Shaping a nanobody against a pyridoxamine 5'-phosphate oxidase family protein

A tryptophan in a loop near the C terminus is the landmark of this site on the target, a pyridoxamine 5'-phosphate oxidase family protein from a Chloroflexota bacterium. Arginines lie close to it in the chain, and nearby strands offer prolines, leucines and tyrosines. Everything said here about structure and binding comes from computed predictions, with nothing measured.

The target sequence is MIDWTEELLTQIEAFSRVALSYPGIDGYPVVLPLPLAFDRDKRCFTLPIPHQRPVPASMEQVSLTLLRYDEQMKGERYLLLYGHMTETGKDWTFTPSHVVLRQWRRRA

The starting nanobody is QVQLQESGGGLVQAGGSLRLSCAASERTFGIIMVGWFRQAPGREREFLAQIFGGGGGTYYAESVKDRTTISRDNAKNTVYLEMNNLNADDTGIYFCAALAVDPRRGFEPTDYWGQGTQVTVSS

Numbering is sequential along each chain and follows no antibody scheme. Each design changes the incumbent, meaning the best nanobody so far, and changed residues always belong to the binder.

The first design has alanine in place of Gly30, which grazes target Pro29 and Val31 from CDR1, and tyrosine in place of Pro109, which rests on target Ser63 and Leu80 from CDR3. Predicted affinity decreases sharply. No reliable binding mode emerges; tyrosine may be too bulky here, but the two changes cannot be separated.

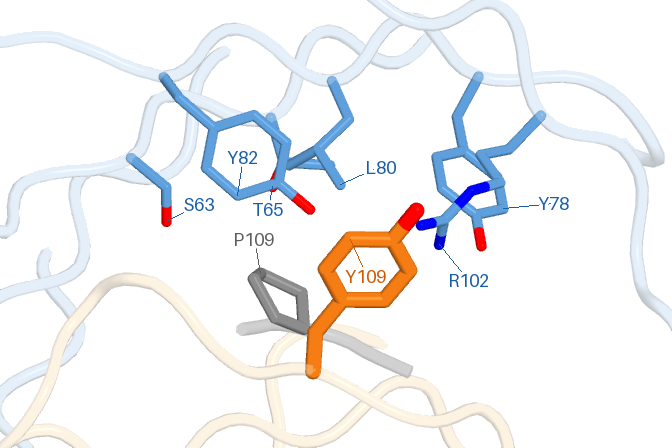
Tyrosine in place of Pro109 is overlaid on the earlier pose near target Ser63 and Leu80, with the old side chain gray, the new one orange and target residues blue. Throughout, dashed lines are the polar contacts of just the one model drawn; some don't hold up in repeat predictions, and the text doesn't count them.

The second design puts leucine in place of both Phe107, which lies against target Pro23 and Pro29, and Pro109, which meets target Ser63 and Leu80. A large decrease in predicted affinity follows. The complex becomes uncertain, perhaps because leucine preserves the hydrophobicity of these rings without their shape.

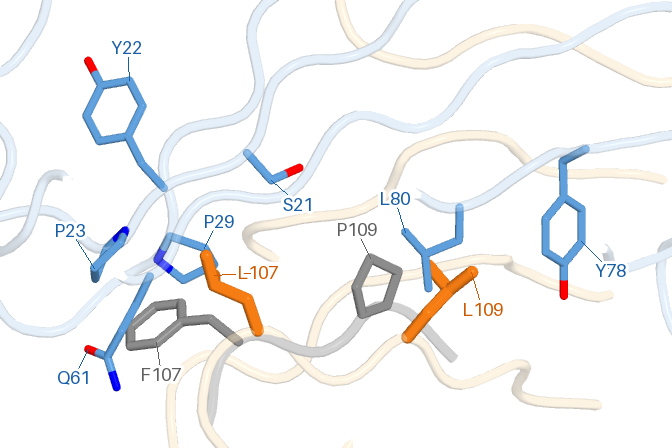
Leucines in place of Phe107 and Pro109 appear with target Pro23, Pro29 and Leu80.

Next come isoleucine in place of Pro103, which touches target Pro29, and valine in place of Glu108, which hydrogen-bonds to target Tyr82 and pairs with target Arg102. Predicted affinity is essentially unchanged, and the incumbent stays. Ile103 reaches target Pro23, Gly27 and Tyr28, while Val108 still touches target Tyr82. The salt bridge seems dispensable, unless new contacts offset its loss.

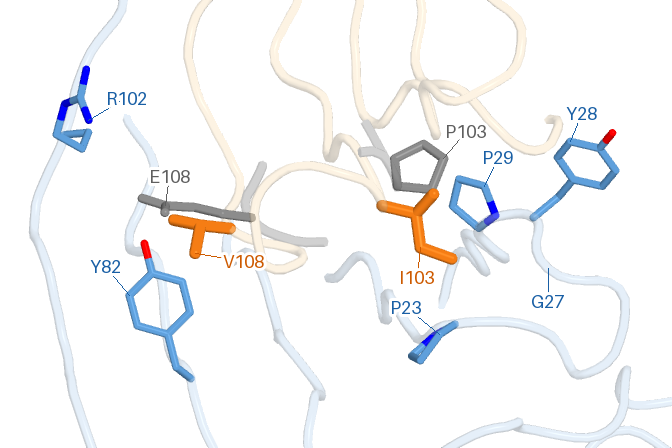
Isoleucine in place of Pro103 and valine in place of Glu108 appear with target Pro23, Tyr28, Tyr82 and Arg102.

The fourth design has valine in place of Ala97, which abuts target Trp104, and lysine in place of Phe107, the partner of target Pro23 and Pro29. Predicted affinity decreases greatly. The nanobody cannot be placed with confidence, which could reflect crowding of the tryptophan, a charge on a nonpolar patch, or both.

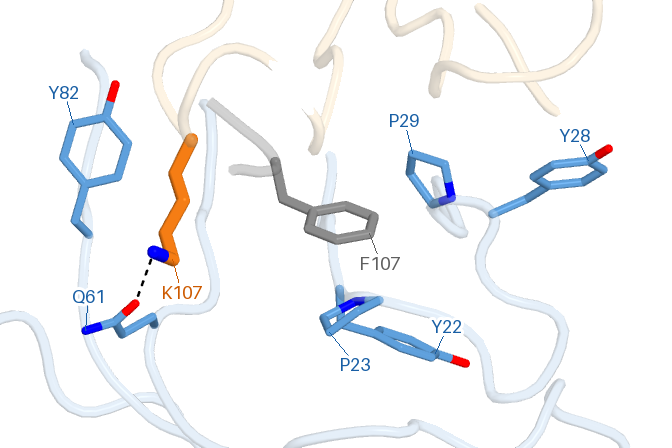
Lysine in place of Phe107 is shown with target Pro23, Tyr28 and Pro29.

Lysine in place of Phe52, which covers target Ala19, Pro33 and Leu67 from CDR2, is then paired with tyrosine in place of Asp111, which touches target Trp104. The result is a steep decrease in predicted affinity. There is no dependable structure to inspect, though lost hydrophobic cover is one plausible cause.

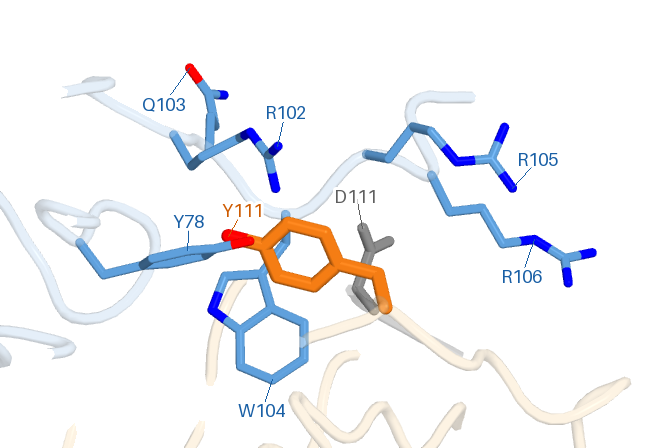
Tyrosine in place of Asp111 is overlaid on the earlier pose near target Tyr78, Trp104 and Arg105.

The sixth design carries only leucine in place of Phe107, beside target Pro23 and Pro29. Predicted affinity decreases, and the binding mode becomes uncertain. Aromatic faces stack well on proline rings, which leucine probably cannot imitate. The loss is milder than in the second design, suggesting that Leu109 adds a penalty there.

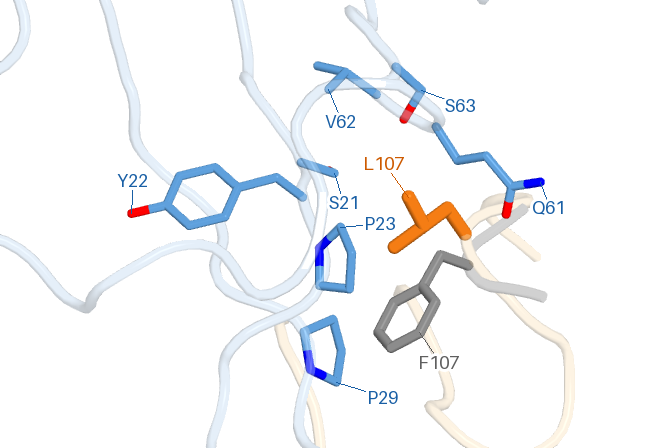
Leucine in place of Phe107 is shown with target Pro23, Pro29 and Gln61.

The seventh has proline in place of Val101, a CDR3 residue resting on target Pro29. Predicted affinity increases, and this design becomes the incumbent. Pro101 touches both Pro29 and Val31 of the target, and binder Gln50 gains hydrogen bonds to target Trp104 and the backbone of target Gly75. Proline restricts its own backbone and may hold the loop in a shape suited to binding.

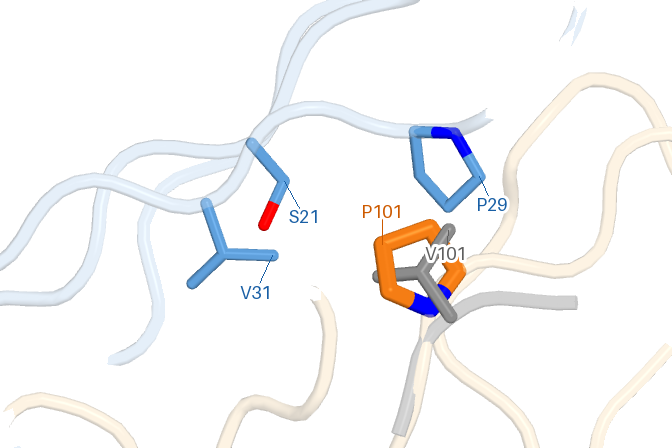
Proline in place of Val101 is shown with target Ser21, Pro29 and Val31.

Aspartate in place of Phe29 alters a CDR1 residue that only brushes target Val31. Predicted affinity holds level, so the change is not kept. Asp29 is just as peripheral, which probably explains the tolerance for such different chemistry.

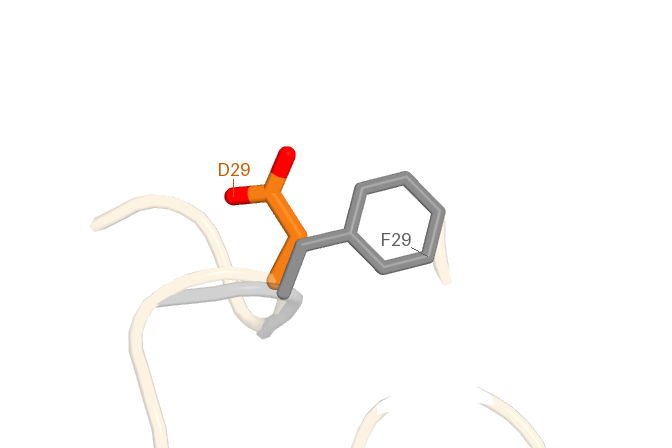
Aspartate in place of Phe29 is shown with no target residue near enough to draw.

The ninth design puts leucine in place of Phe107, against target Pro23 and Pro29, now with binder Pro101 present. Predicted affinity decreases markedly. Leu107 still touches both target prolines, while binder Gln50 loses its new hydrogen bonds. Merely reaching the patch is apparently no substitute for covering it with a flat ring.

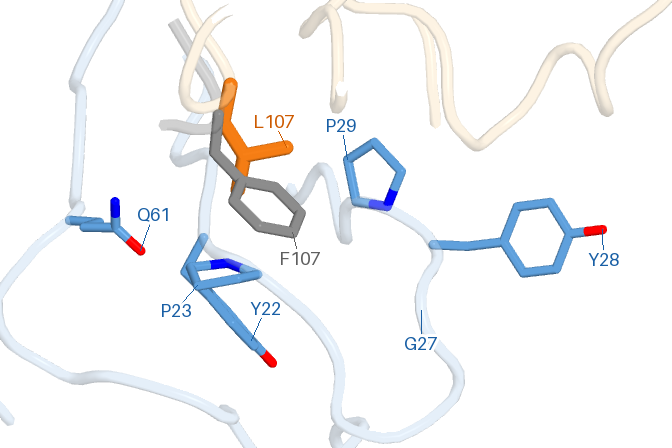
Leucine in place of Phe107 appears with target Pro23, Tyr28 and Pro29.

The tenth combines serine in place of Gly54, which skims target Pro33, with aspartate in place of Thr110, which has no lasting target contact. There is a large decrease in predicted affinity. Asp110 forms salt bridges with target Arg102, Arg105 and Arg107, but binder Gln50 loses its hold on target Gly75. Exposed ion pairs may repay little of their desolvation cost, or CDR2 may need the flexibility of glycine; the contacts do not settle it.

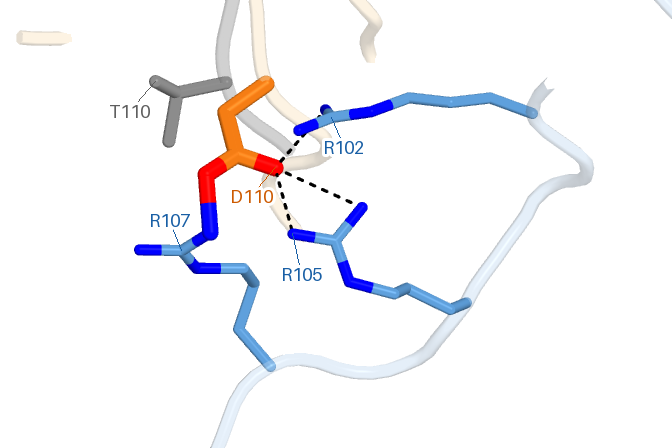
Aspartate in place of Thr110 is shown with target Arg102, Arg105 and Arg107.

Tryptophan in place of Pro101, which touches target Pro29 and Val31, comes next with tyrosine in place of Pro103, also on target Pro29. Predicted affinity decreases. Trp101 spreads over target Tyr22, Pro23 and Pro29, Tyr103 finds no stable partner, and binder Phe107 leaves target Pro29. The tryptophan may compete with the phenylalanine for the same surface.

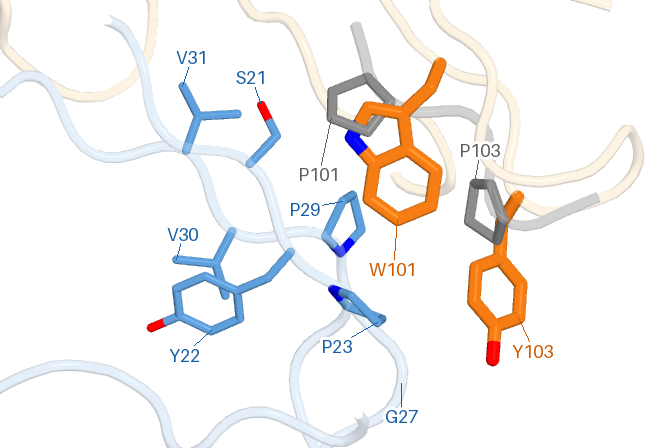
Tryptophan in place of Pro101 and tyrosine in place of Pro103 appear with target Tyr22, Pro23 and Pro29.

The twelfth design has serine in place of Gly30, at the fringe of target Pro29 and Val31, and aspartate in place of Met33, which nestles among target Leu67, Tyr78 and Trp104. Predicted affinity decreases severely, leaving no trustworthy complex. Burying a carboxylate among hydrophobic residues is the likelier cause, although it is not tested alone.

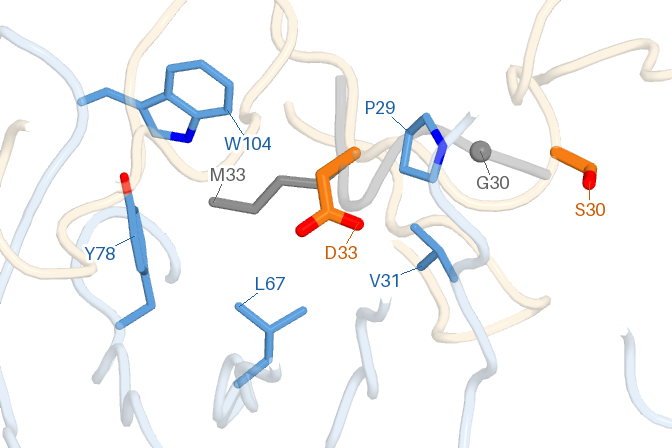
Aspartate in place of Met33 and serine in place of Gly30 are overlaid on the earlier pose near target Pro29, Leu67, Tyr78 and Trp104.

The thirteenth joins aspartate in place of Phe29, in light contact with target Val31, to valine in place of Pro109, which now sits on target Leu80 and Tyr82 and hydrogen-bonds through its backbone to target Arg102. Predicted affinity increases, and both changes pass into the incumbent. Val109 keeps those contacts and adds a backbone hydrogen bond to target Tyr82, while Asp29 stays marginal. Since the aspartate alone is neutral, valine probably supplies the gain, perhaps because it remains compact while offering the amide hydrogen that proline lacks.

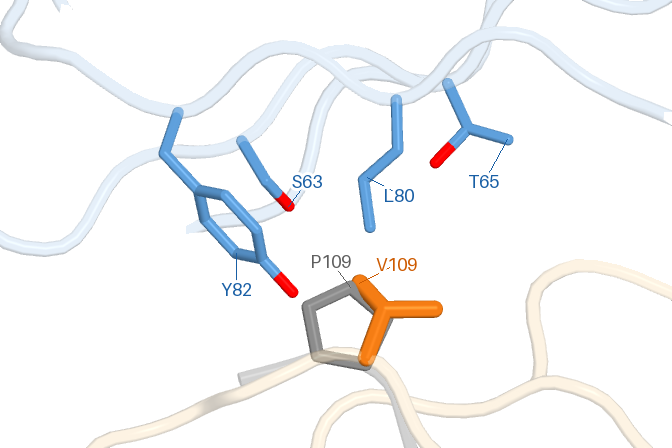
Valine in place of Pro109 is shown with target Ser63, Leu80 and Tyr82.

On this incumbent, leucine in place of Phe107 again removes the ring from target Pro23 and Pro29. The design shows a decrease in predicted affinity. Leu107 touches both prolines and also target Tyr22, so lost contacts do not explain the result, and poorer fit remains the likely reason.

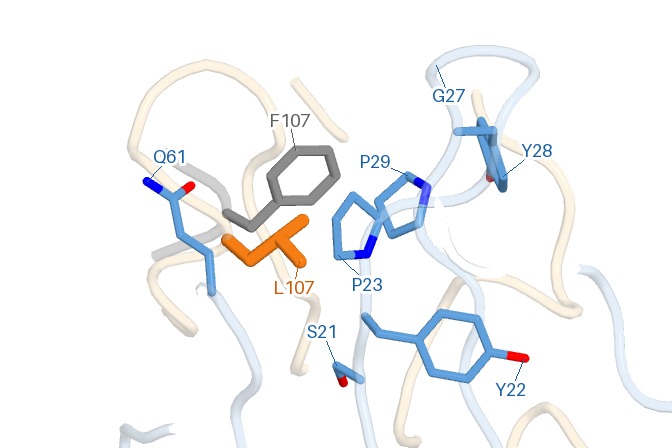
Leucine in place of Phe107 appears with target Tyr22, Pro23 and Pro29.

The fifteenth design has tyrosine in place of Gln50, now only grazing target Gly75 and Trp104, and glutamine in place of Gly106, which brushes target Gln61. Predicted affinity decreases steeply, and no convincing binding mode remains. Tyrosine may overfill the space, or CDR3 may depend on its glycine to turn.

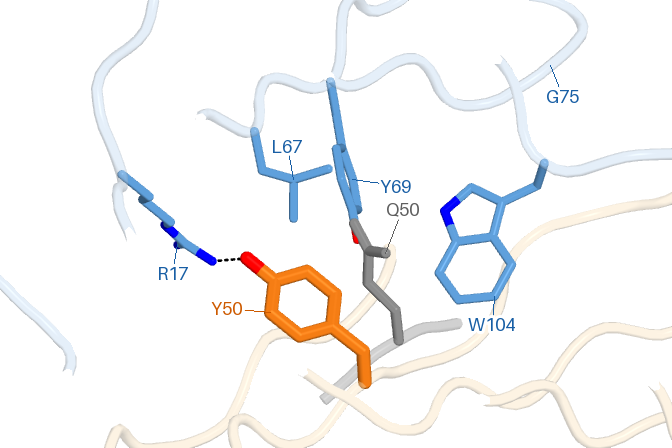
Tyrosine in place of Gln50 is shown with target Leu67, Tyr69, Gly75 and Trp104.

The sixteenth has serine in place of Gly30, lightly touching target Pro29 and Val31, and histidine in place of Gln50, lightly touching target Gly75 and Trp104. Predicted affinity increases, and both changes are kept. Ser30 settles against target Pro29 and His50 against target Gly75, each hydrogen-bonding to its partner's backbone. Turning loose contacts into specific ones plausibly explains the gain, but neither change can be credited alone.

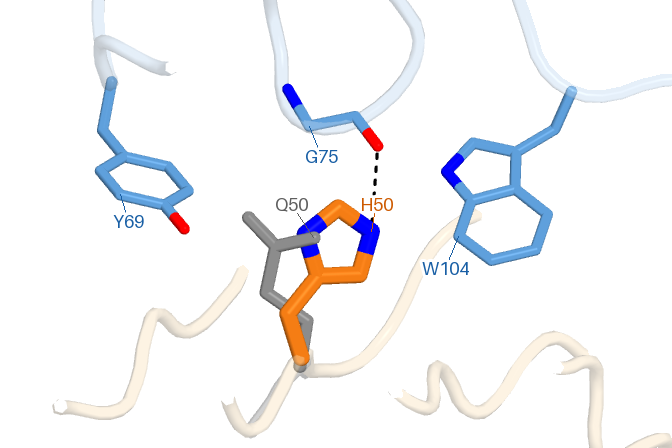
Histidine in place of Gln50 is shown with target Tyr69, Gly75 and Trp104.

This design is the best overall. It carries Asp29, Ser30, His50, Pro101 and Val109, and its confidently modelled interface comes with a large increase in predicted affinity over the start.

Its sequence is QVQLQESGGGLVQAGGSLRLSCAASERTDSIIMVGWFRQAPGREREFLAHIFGGGGGTYYAESVKDRTTISRDNAKNTVYLEMNNLNADDTGIYFCAALAPDPRRGFEVTDYWGQGTQVTVSS

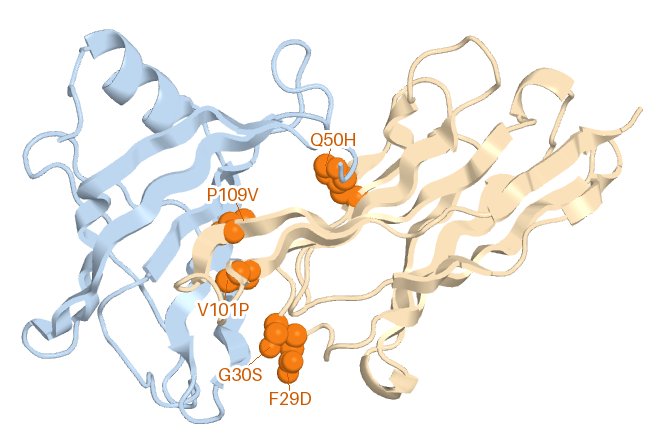
The final complex is shown with the target pale blue, the binder pale orange and the side chains that differ from the start as orange spheres.

The predictions favor a binder that surrounds target Trp104 with nonpolar side chains, here Met33, Ala97 and Leu99 from the CDRs and Phe37 and Trp113 from the framework. Binder Ile32 and Phe52 extend that cover across the strands, while binder Phe47 and Tyr59 meet the loop around target Gly75. The clearest preference is for phenylalanine at binder position 107, over target Pro23 and Pro29, supported by proline at 101. Also favored are a compact valine at 109, against target Leu80 and Tyr82, and, as a pair, serine at 30 and histidine at 50, which hydrogen-bond to the target backbone. Binder position 29 appears permissive.

The predictions consistently disfavor leucine at binder position 107. Less certainly, because the changes come in pairs, they disfavor charges at 33, 52 and 107, tyrosine at 50 and bulky side chains at 101 and 109. Extra salt bridges to the target's arginines are no guarantee of higher predicted affinity, which appears to depend more on close nonpolar fit and backbone hydrogen bonds.